The target is a DUF86 domain-containing protein from Acetobacteraceae. Its site consists of a loop and neighboring helices, where a hydrophobic patch is bordered by charged side chains. The binder is a 118-residue nanobody (VHH). All structures and binding changes described here come from a computer model, not from experiments.

Target sequence: MGRRGTRERLEDIRAAAEDALAFAGELDEAAFAVLAETDRRTYRALKNALAEIGEAVKLLPPDLLGRHPGVDWRGWAGLRDLVSHQYFSLELPRLRPAVADELPFLLAAVRAELGDATHEA

Starting nanobody: QVQLVESGGGLVQPGGSLRLSCVDSRSIISRYTSNWYRQAPGKERELVAALGLFDIADYADSVKGRFTISRDNAKNTVYLQMRDLKPEDTAVYYCNLKRRGSREEGPWGQGTQVTVSS

Structure prediction before any mutation:
């Protein structure tokens, strides 16, 4: 019941996190820092991916969150509000290292939950 | 041996302000959720403020609107700005760091005394 809706949210988080890594992972740090000026399409796609992560994390059930105490779920849930600031492009250079370092924890938790939801072997 | 050092406590009148600092030279503070706790005599230690991923802060109801947690990554320092201090804020204040991605309890400092009295 809640697991079916939860699975869809986990799939959304996985897809959005994988998109964010693909967008950011192909840019060196200097290119990432000026993305809003040099590639507005990719910048807006990145913003949207981050917003989707934040929104979907807010909807995850507490018992799922409790299984993964190494993930800063409150931080990820706050991301929707953070990316909505009109000055977000000025914060983008500071986000790349944190996103790169913290996304593995998020993805590991999400993939573990999806594996349990789709494969029991 | 590296350890957390809190500072900035002292004696202040009601309504006054203090800024507490917490430094740990061995930690990359941005990889930690930073916490401030306080313990008044005869009471349990209580969480006052936390600063986590993306600088998302959380506060105890008793201090919301009066206290602000922040960090300076260049100085590897976490701050607690306390305004409109009240006698009930009198306590020893402790900094604690919890590393994200770990279940392990992070280090504690030795504390700094805050006394609010006329």

Residues are numbered sequentially along each chain, not by an antibody scheme. At the start, the nanobody's CDR2 lies against the helices: F54 meets target G75, W76, L79, L82 and L95, while L53 makes a backbone hydrogen bond to target D72. CDR3 follows the loop, with a backbone hydrogen bond between binder G101 and target G70. Binder R31, D58 and R100 form salt bridges with target D101, R74 and E102, respectively.

Every substitution is in the nanobody. Each round is built on, and compared with, the best design so far, called the parent.

## Round 1: I56P/R100K/R103K

With I56P/R100K/R103K, the nanobody is far less likely to bind, by the model. In the parent, I56 in CDR2 rests on target G75 and G78. In CDR3, R100 lies against target D72 and pairs with E102, and R103 leans on target P69. The variant cannot be placed reliably, so its contacts are unknown. Proline may distort CDR2, and lysine keeps arginine's charge without its flat, hydrogen-bonding head, but these effects cannot be separated. The starting design remains the parent.

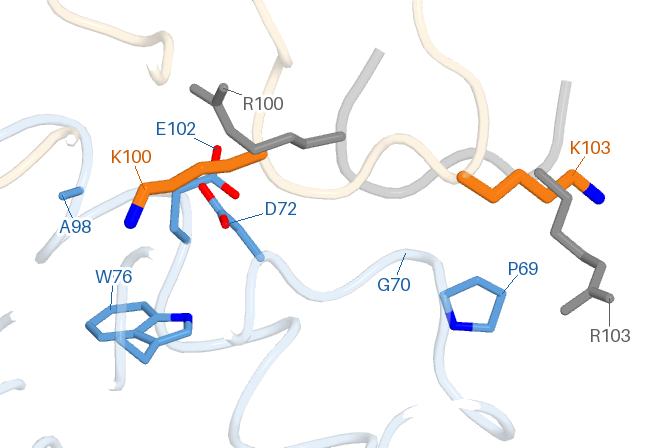
R100K and R103K near target P69, D72 and E102, with old side chains in gray, new ones in orange and target residues in blue. Dashes in these pictures mark polar contacts in a single prediction; a bond that most other predictions lack is treated as absent in the text.

## Round 2: K98W

K98W lowers the predicted likelihood of binding and is not kept. Binder K98, in CDR3, has no consistent contact with the target, and the tryptophan variant has no dependable pose. The contacts do not explain this result.

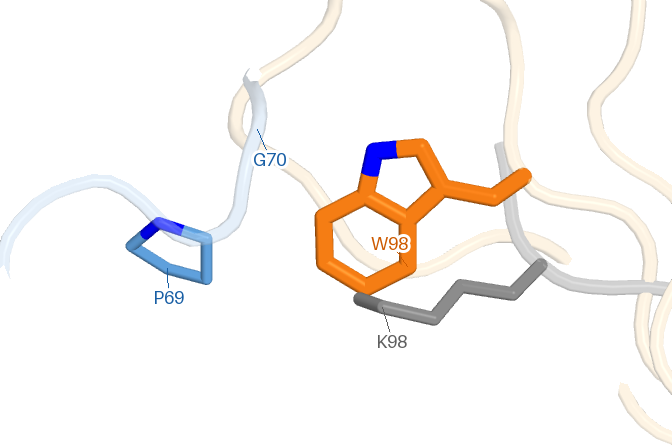
K98W beside target P69 and G70.

## Round 3: G52V

G52V makes binding more likely in the model, and this design becomes the parent. Glycine at this CDR2 position only grazes target D72, whereas valine sits against target R74 and G75. Binder N35, in CDR1, also gains a hydrogen bond to R74. Because target G75 has no side chain, it plausibly leaves room that a small branched group can fill. Valine may also steady CDR2.

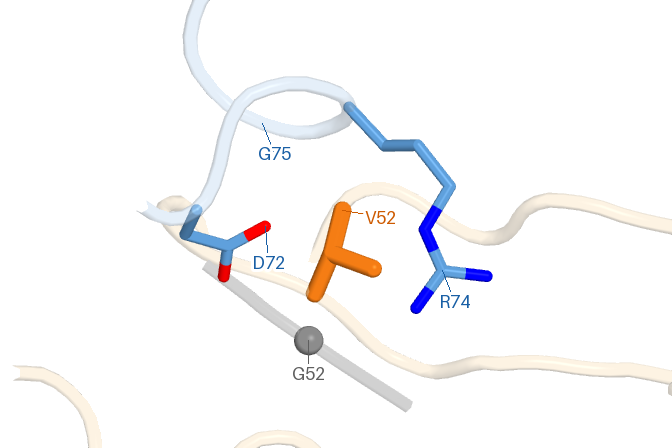
G52V with target D72, R74 and G75.

## Round 4: L53A/K98W

The model rates L53A/K98W as more likely to bind, and both substitutions are carried forward. Binder A53 keeps the backbone hydrogen bond to target D72 and the contact with D72 and E102, but no longer reaches W76. Binder W98 lies against target G70 and D72, where lysine only brushed P69. Elsewhere, binder F54 trades target L82 for V99 and E102, and binder R103 loses a hydrogen bond to the backbone of target R67.

The smaller residue at 53 may let F54 settle differently while the broad indole covers the loop. Neither substitution can take sole credit. Since K98W alone was unfavorable in round 2, its effect may depend on having V52, A53 or both.

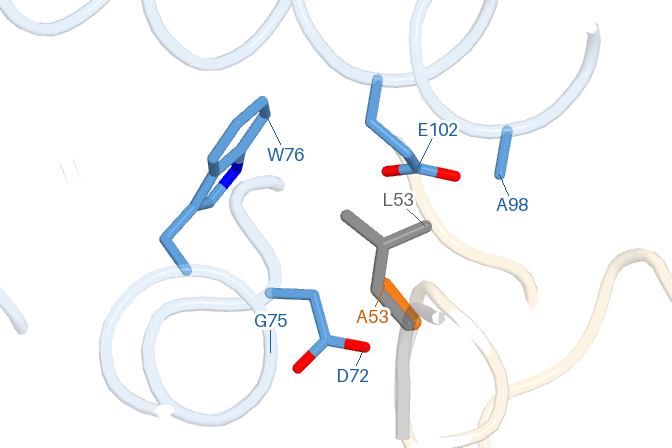
L53A among target D72, W76 and E102.

## Round 5: N35G/R100S

After N35G/R100S, modelled binding is much less likely, so the parent stands. Binder N35 hydrogen-bonds to target R74, while binder R100 lies across target D72 and E102 and forms a salt bridge with the latter. No trustworthy pose emerges for the variant. Glycine has no side chain to offer R74, and serine is short and uncharged, so either loss could be responsible.

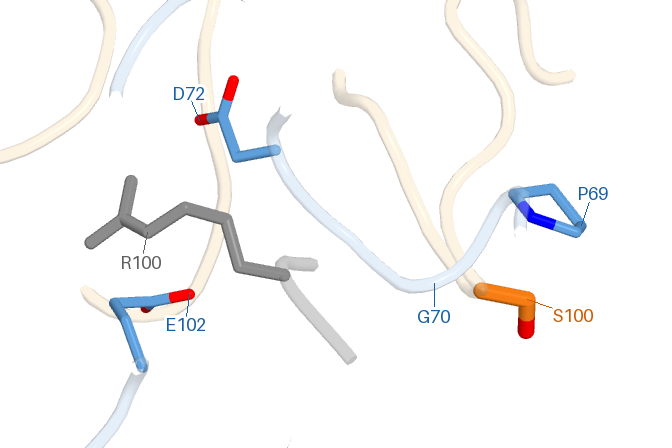
R100S superimposed on the parent's pose, with target P69, G70, D72 and E102.

## Round 6: A50M/F54E/W98R

A50M/F54E/W98R sharply reduces the predicted chance of binding and is dropped. In the parent, A50 is just within reach of target R74, F54 nestles among target W76, L79, L95, A98 and V99, and W98 covers target G70 and D72. The variant's placement is uncertain. Putting a charged glutamate into the hydrophobic patch is a likely cost, though methionine could also crowd R74, and arginine may replace the indole poorly.

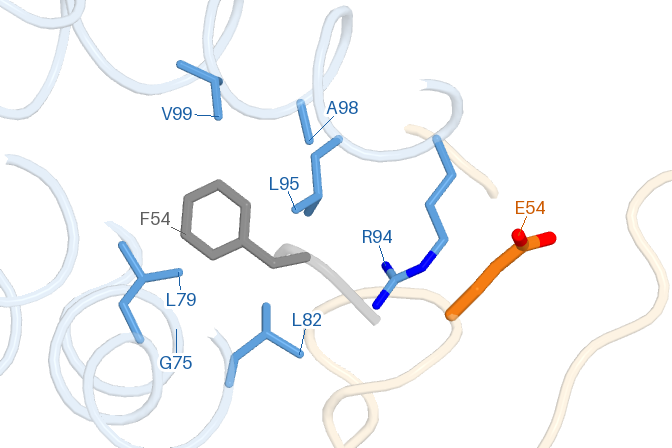
F54E laid onto the parent's pose, with target L79, L82, L95, A98 and V99.

## Round 7: S34T/R103G/G106E

S34T/R103G/G106E is more likely to bind, by the model, and all three substitutions enter the parent. Binder positions 34 (CDR1) and 106 (CDR3) make no lasting target contact before or after. Binder R103 rested on target P69, and the glycine only skims P69 and G70. Meanwhile, binder W98 now lies against P69 and hydrogen-bonds to its backbone. Removing the arginine may give the indole room to approach the loop, although indirect effects of T34 or E106 are also possible.

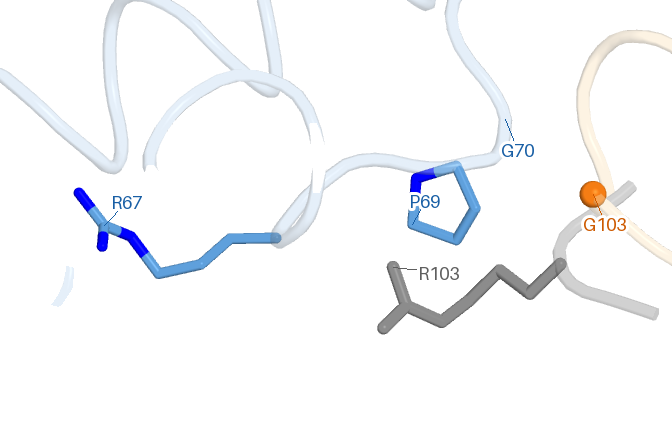
R103G near target R67, P69 and G70.

## Round 8: V52G/W98A

The pair V52G/W98A leaves the design far less likely to bind in the model and is not kept. Binder G52 gives up valine's contact with target R74 and G75 and only grazes D72. Binder A98 retains none of tryptophan's hold on target P69, G70 and D72.

The losses spread: binder T33 and N35 lose their hydrogen bonds to target D72 and R74, respectively, and binder A53 no longer rests on D72. Binder D58 regains a salt bridge with R74, which evidently does not compensate for shrinking both side chains.

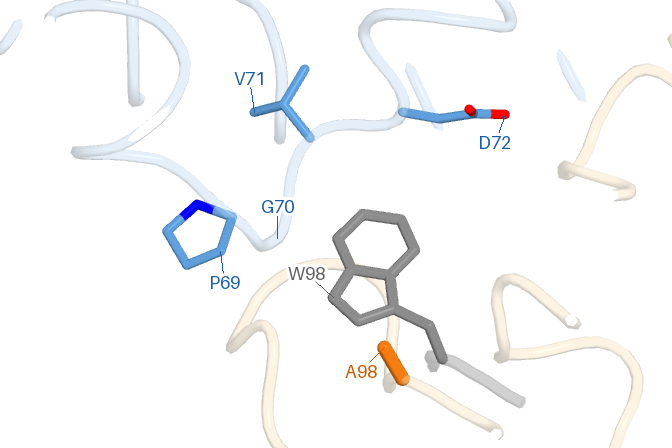
W98A beside target P69, G70, V71 and D72.

## Round 9: N35L

N35L alone makes predicted binding much less likely, and the parent keeps its asparagine. Leucine is similar in size but cannot make the side-chain hydrogen bond to target R74, and the model finds no reliable pose for it. This suggests that the position needs a polar partner for the arginine, which also fits the result with glycine in round 5.

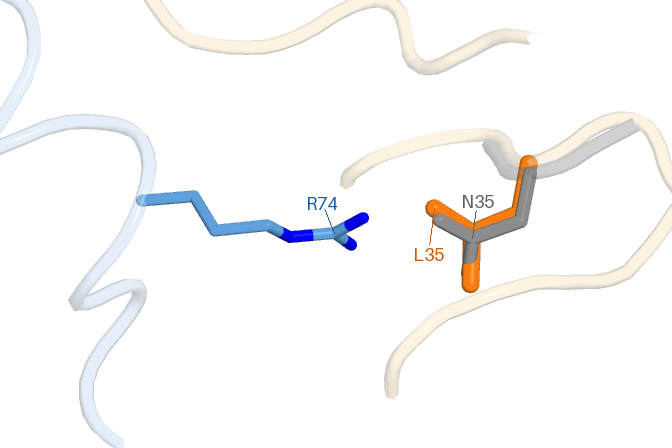
N35L superimposed on the parent's pose, next to target R74.

## Round 10: V52E/D55S/R100G

With V52E/D55S/R100G, the computed likelihood of binding falls steeply, and the parent is unchanged. The substitutions affect binder V52 against target R74 and G75, the salt bridge from binder D55 in CDR2 to target R94, and the one from binder R100 to target E102. The variant has no well-defined pose. Glutamate might in principle pair with R74, but it may fit poorly where valine sat, and neither serine nor glycine can sustain a salt bridge. Their separate costs are unknown.

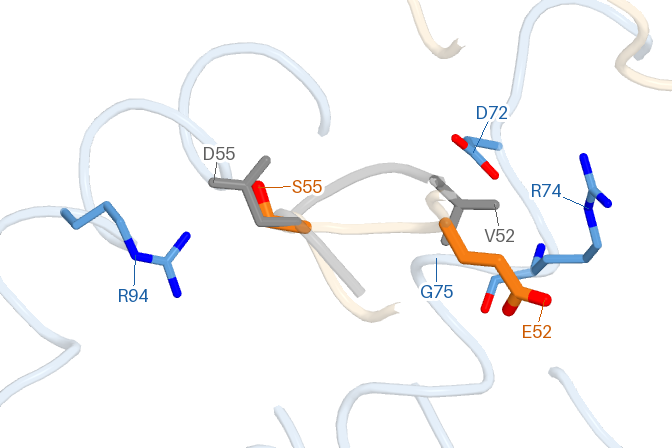
V52E and D55S laid onto the parent's pose, with target D72, R74, G75 and R94.

## Round 11: V52G

On its own, V52G is far less likely to bind, by the model, so valine stays. Contact with target R74 and G75 again gives way to a glancing touch on D72. Hydrogen bonds also vanish from binder T33 to target D72, from binder N35 to target R74, and from binder W98 to the backbone of target P69.

Together with round 3, this suggests that V52 seats the nanobody so that CDR1 and CDR3 reach their partners. It also means that the large drop in round 8 says little about W98A itself.

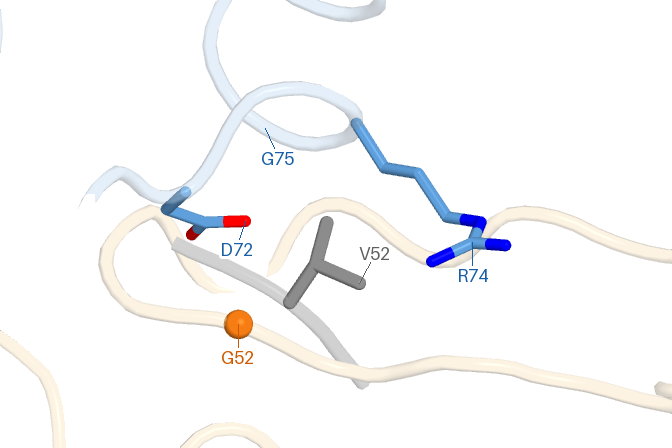
V52G with target D72, R74 and G75.

## Round 12: F54L/G101D

The model finds F54L/G101D much less likely to bind, and neither substitution is retained. In the parent, F54 occupies the hydrophobic patch and makes a backbone hydrogen bond to target R94, while binder G101 pairs backbone to backbone with target G70. The variant cannot be positioned with confidence. Leucine may cover the patch less fully than a ring does. Aspartate may instead disturb the close backbone approach, and it adds negative charge near a loop that already carries target D72.

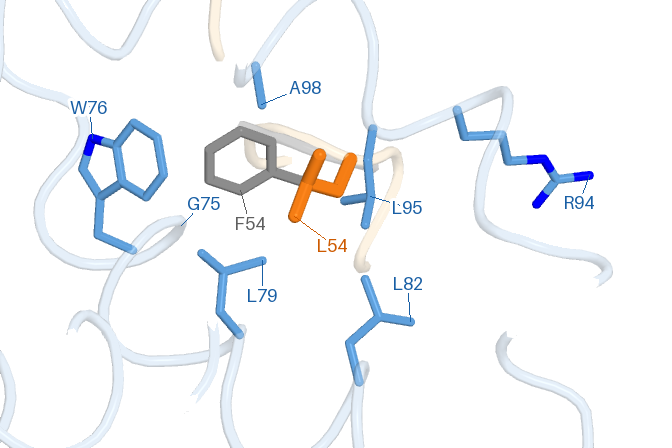
F54L among target G75, W76, L79, L95 and A98.

## Round 13: R100E/S102R

R100E/S102R brings a large drop in the modelled chance of binding and is set aside. Binder R100 lies against target D72 and E102, whereas binder S102 has only marginal contact with target G70. The variant yields no reliable complex. Glutamate at 100 would probably be repelled by those acidic residues, and an arginine two places along CDR3 does not rescue the design. It may even carry a cost of its own.

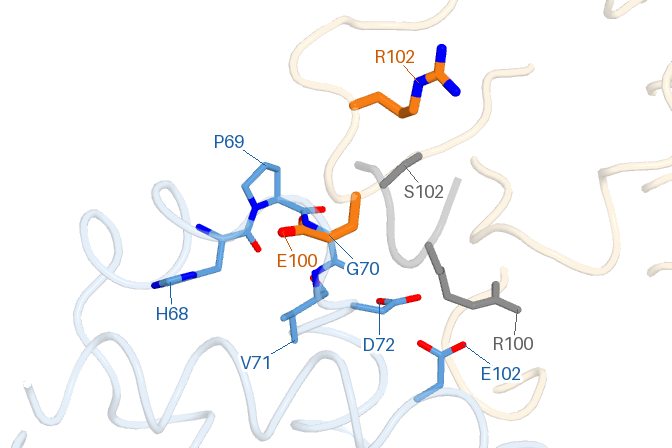
R100E and S102R superimposed on the parent's pose, with target P69, G70, D72 and E102.

## Round 14: F54L/D55R

For F54L/D55R, binding is predicted to be far less likely, and the parent stays. Leucine again removes the ring from the patch around target W76, L79 and L95. Arginine at binder position 55 turns the salt bridge with target R94 into a potential repulsion. Either could account for the result, and there is no dependable pose to help distinguish them.

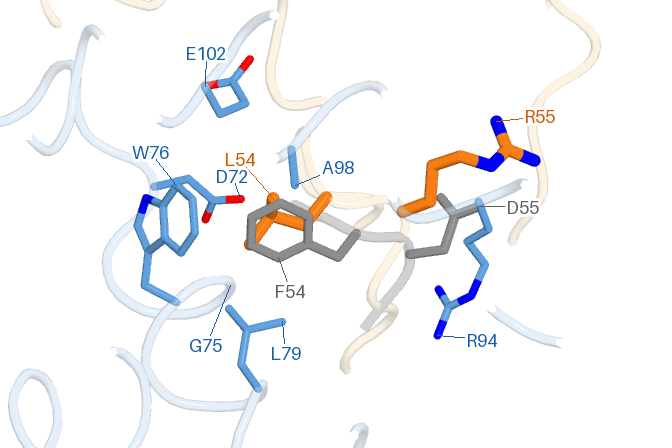
F54L and D55R with target W76, L79, R94 and A98.

## Round 15: F54I/G103A

F54I/G103A is much less likely to bind according to the model and is not carried forward. Isoleucine keeps position 54 hydrophobic, but its branched shape may not span the patch from target G75 to V99 as phenylalanine does. Binder G103 only skims target P69 and G70, yet an added methyl group could change how CDR3 bends. The variant's pose is unresolved, so both explanations remain open.

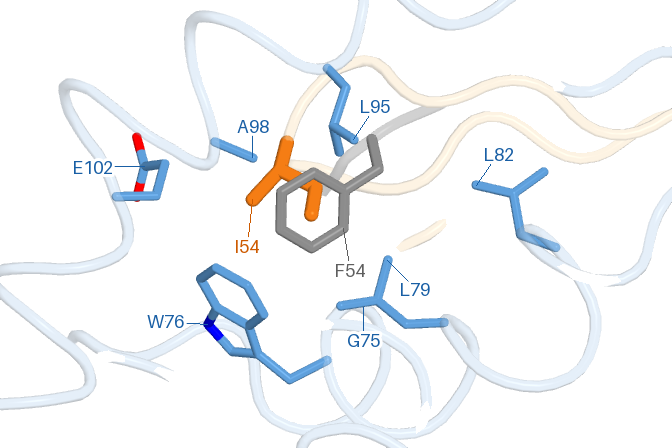
F54I among target G75, W76, L79, L95 and A98.

## Round 16: T33L/F54Y

T33L/F54Y greatly lowers the predicted likelihood of binding, leaving the parent in place. Leucine cannot make the hydrogen bond from binder T33 to target D72. Tyrosine preserves the ring of binder F54 but adds a hydroxyl, which may lack room or a polar partner among target L79, L95 and V99. The model gives no convincing pose, and the loss cannot be assigned to one substitution.

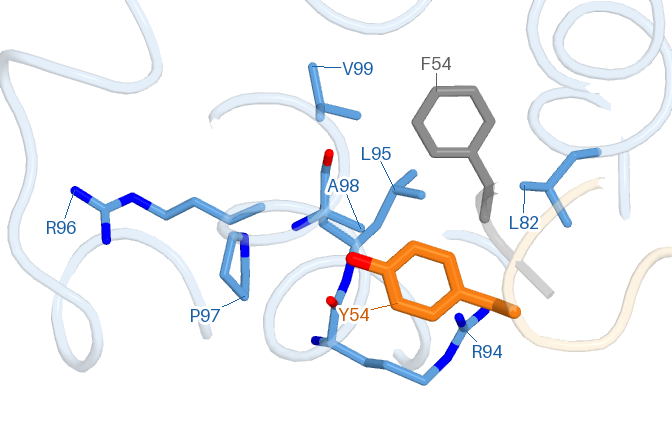
F54Y laid onto the parent's pose, with target L82, R94, L95, A98 and V99.

## The resulting design

The best design overall is the one from round 7. It carries S34T/G52V/L53A/K98W/R103G/G106E and is far more likely to bind than the starting nanobody, by the model, with a confidently predicted interface.

Final nanobody: QVQLVESGGGLVQPGGSLRLSCVDSRSIISRYTTNWYRQAPGKERELVAALVAFDIADYADSVKGRFTISRDNAKNTVYLQMRDLKPEDTAVYYCNLWRRGSGEEEPWGQGTQVTVSS

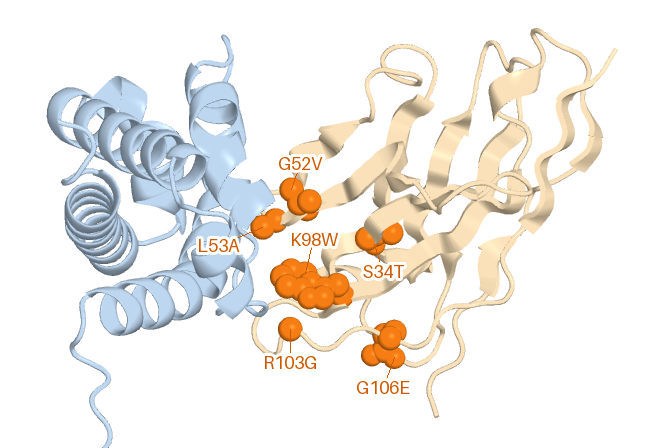
The whole final complex, with the target in pale blue, the binder in pale orange and side chains that differ from the start as orange spheres.

## What this target wants from a binder

Against the helices, the predictions favor a closely fitting, mostly hydrophobic CDR2. Binder V52 has the clearest support, as a small branched side chain over target R74 and G75. Beside it, a compact A53 keeps a backbone hydrogen bond to target D72, F54 fills the patch around target W76, L79, L95, A98 and V99, and I56 covers target G78 and L82. Every variant replacing F54 fares far worse, although each also carries another substitution.

Along the target's P69 to D72 loop, the favored arrangement is a tryptophan at binder position 98, in the company of V52 and A53, with glycines at 101 and 103. The target's charged residues are best met by matching partners: binder T33 for target D72, binder N35 for target R74, binder D55 for target R94 and binder R100 for target E102. Of these four, only N35 is tested alone.

The predictions argue directly against glycine at binder position 52 and leucine at 35. Less directly, they argue against replacing phenylalanine at 54, removing or reversing the charges at 55 and 100, and adding side chains where the CDR3 glycines meet the target's loop.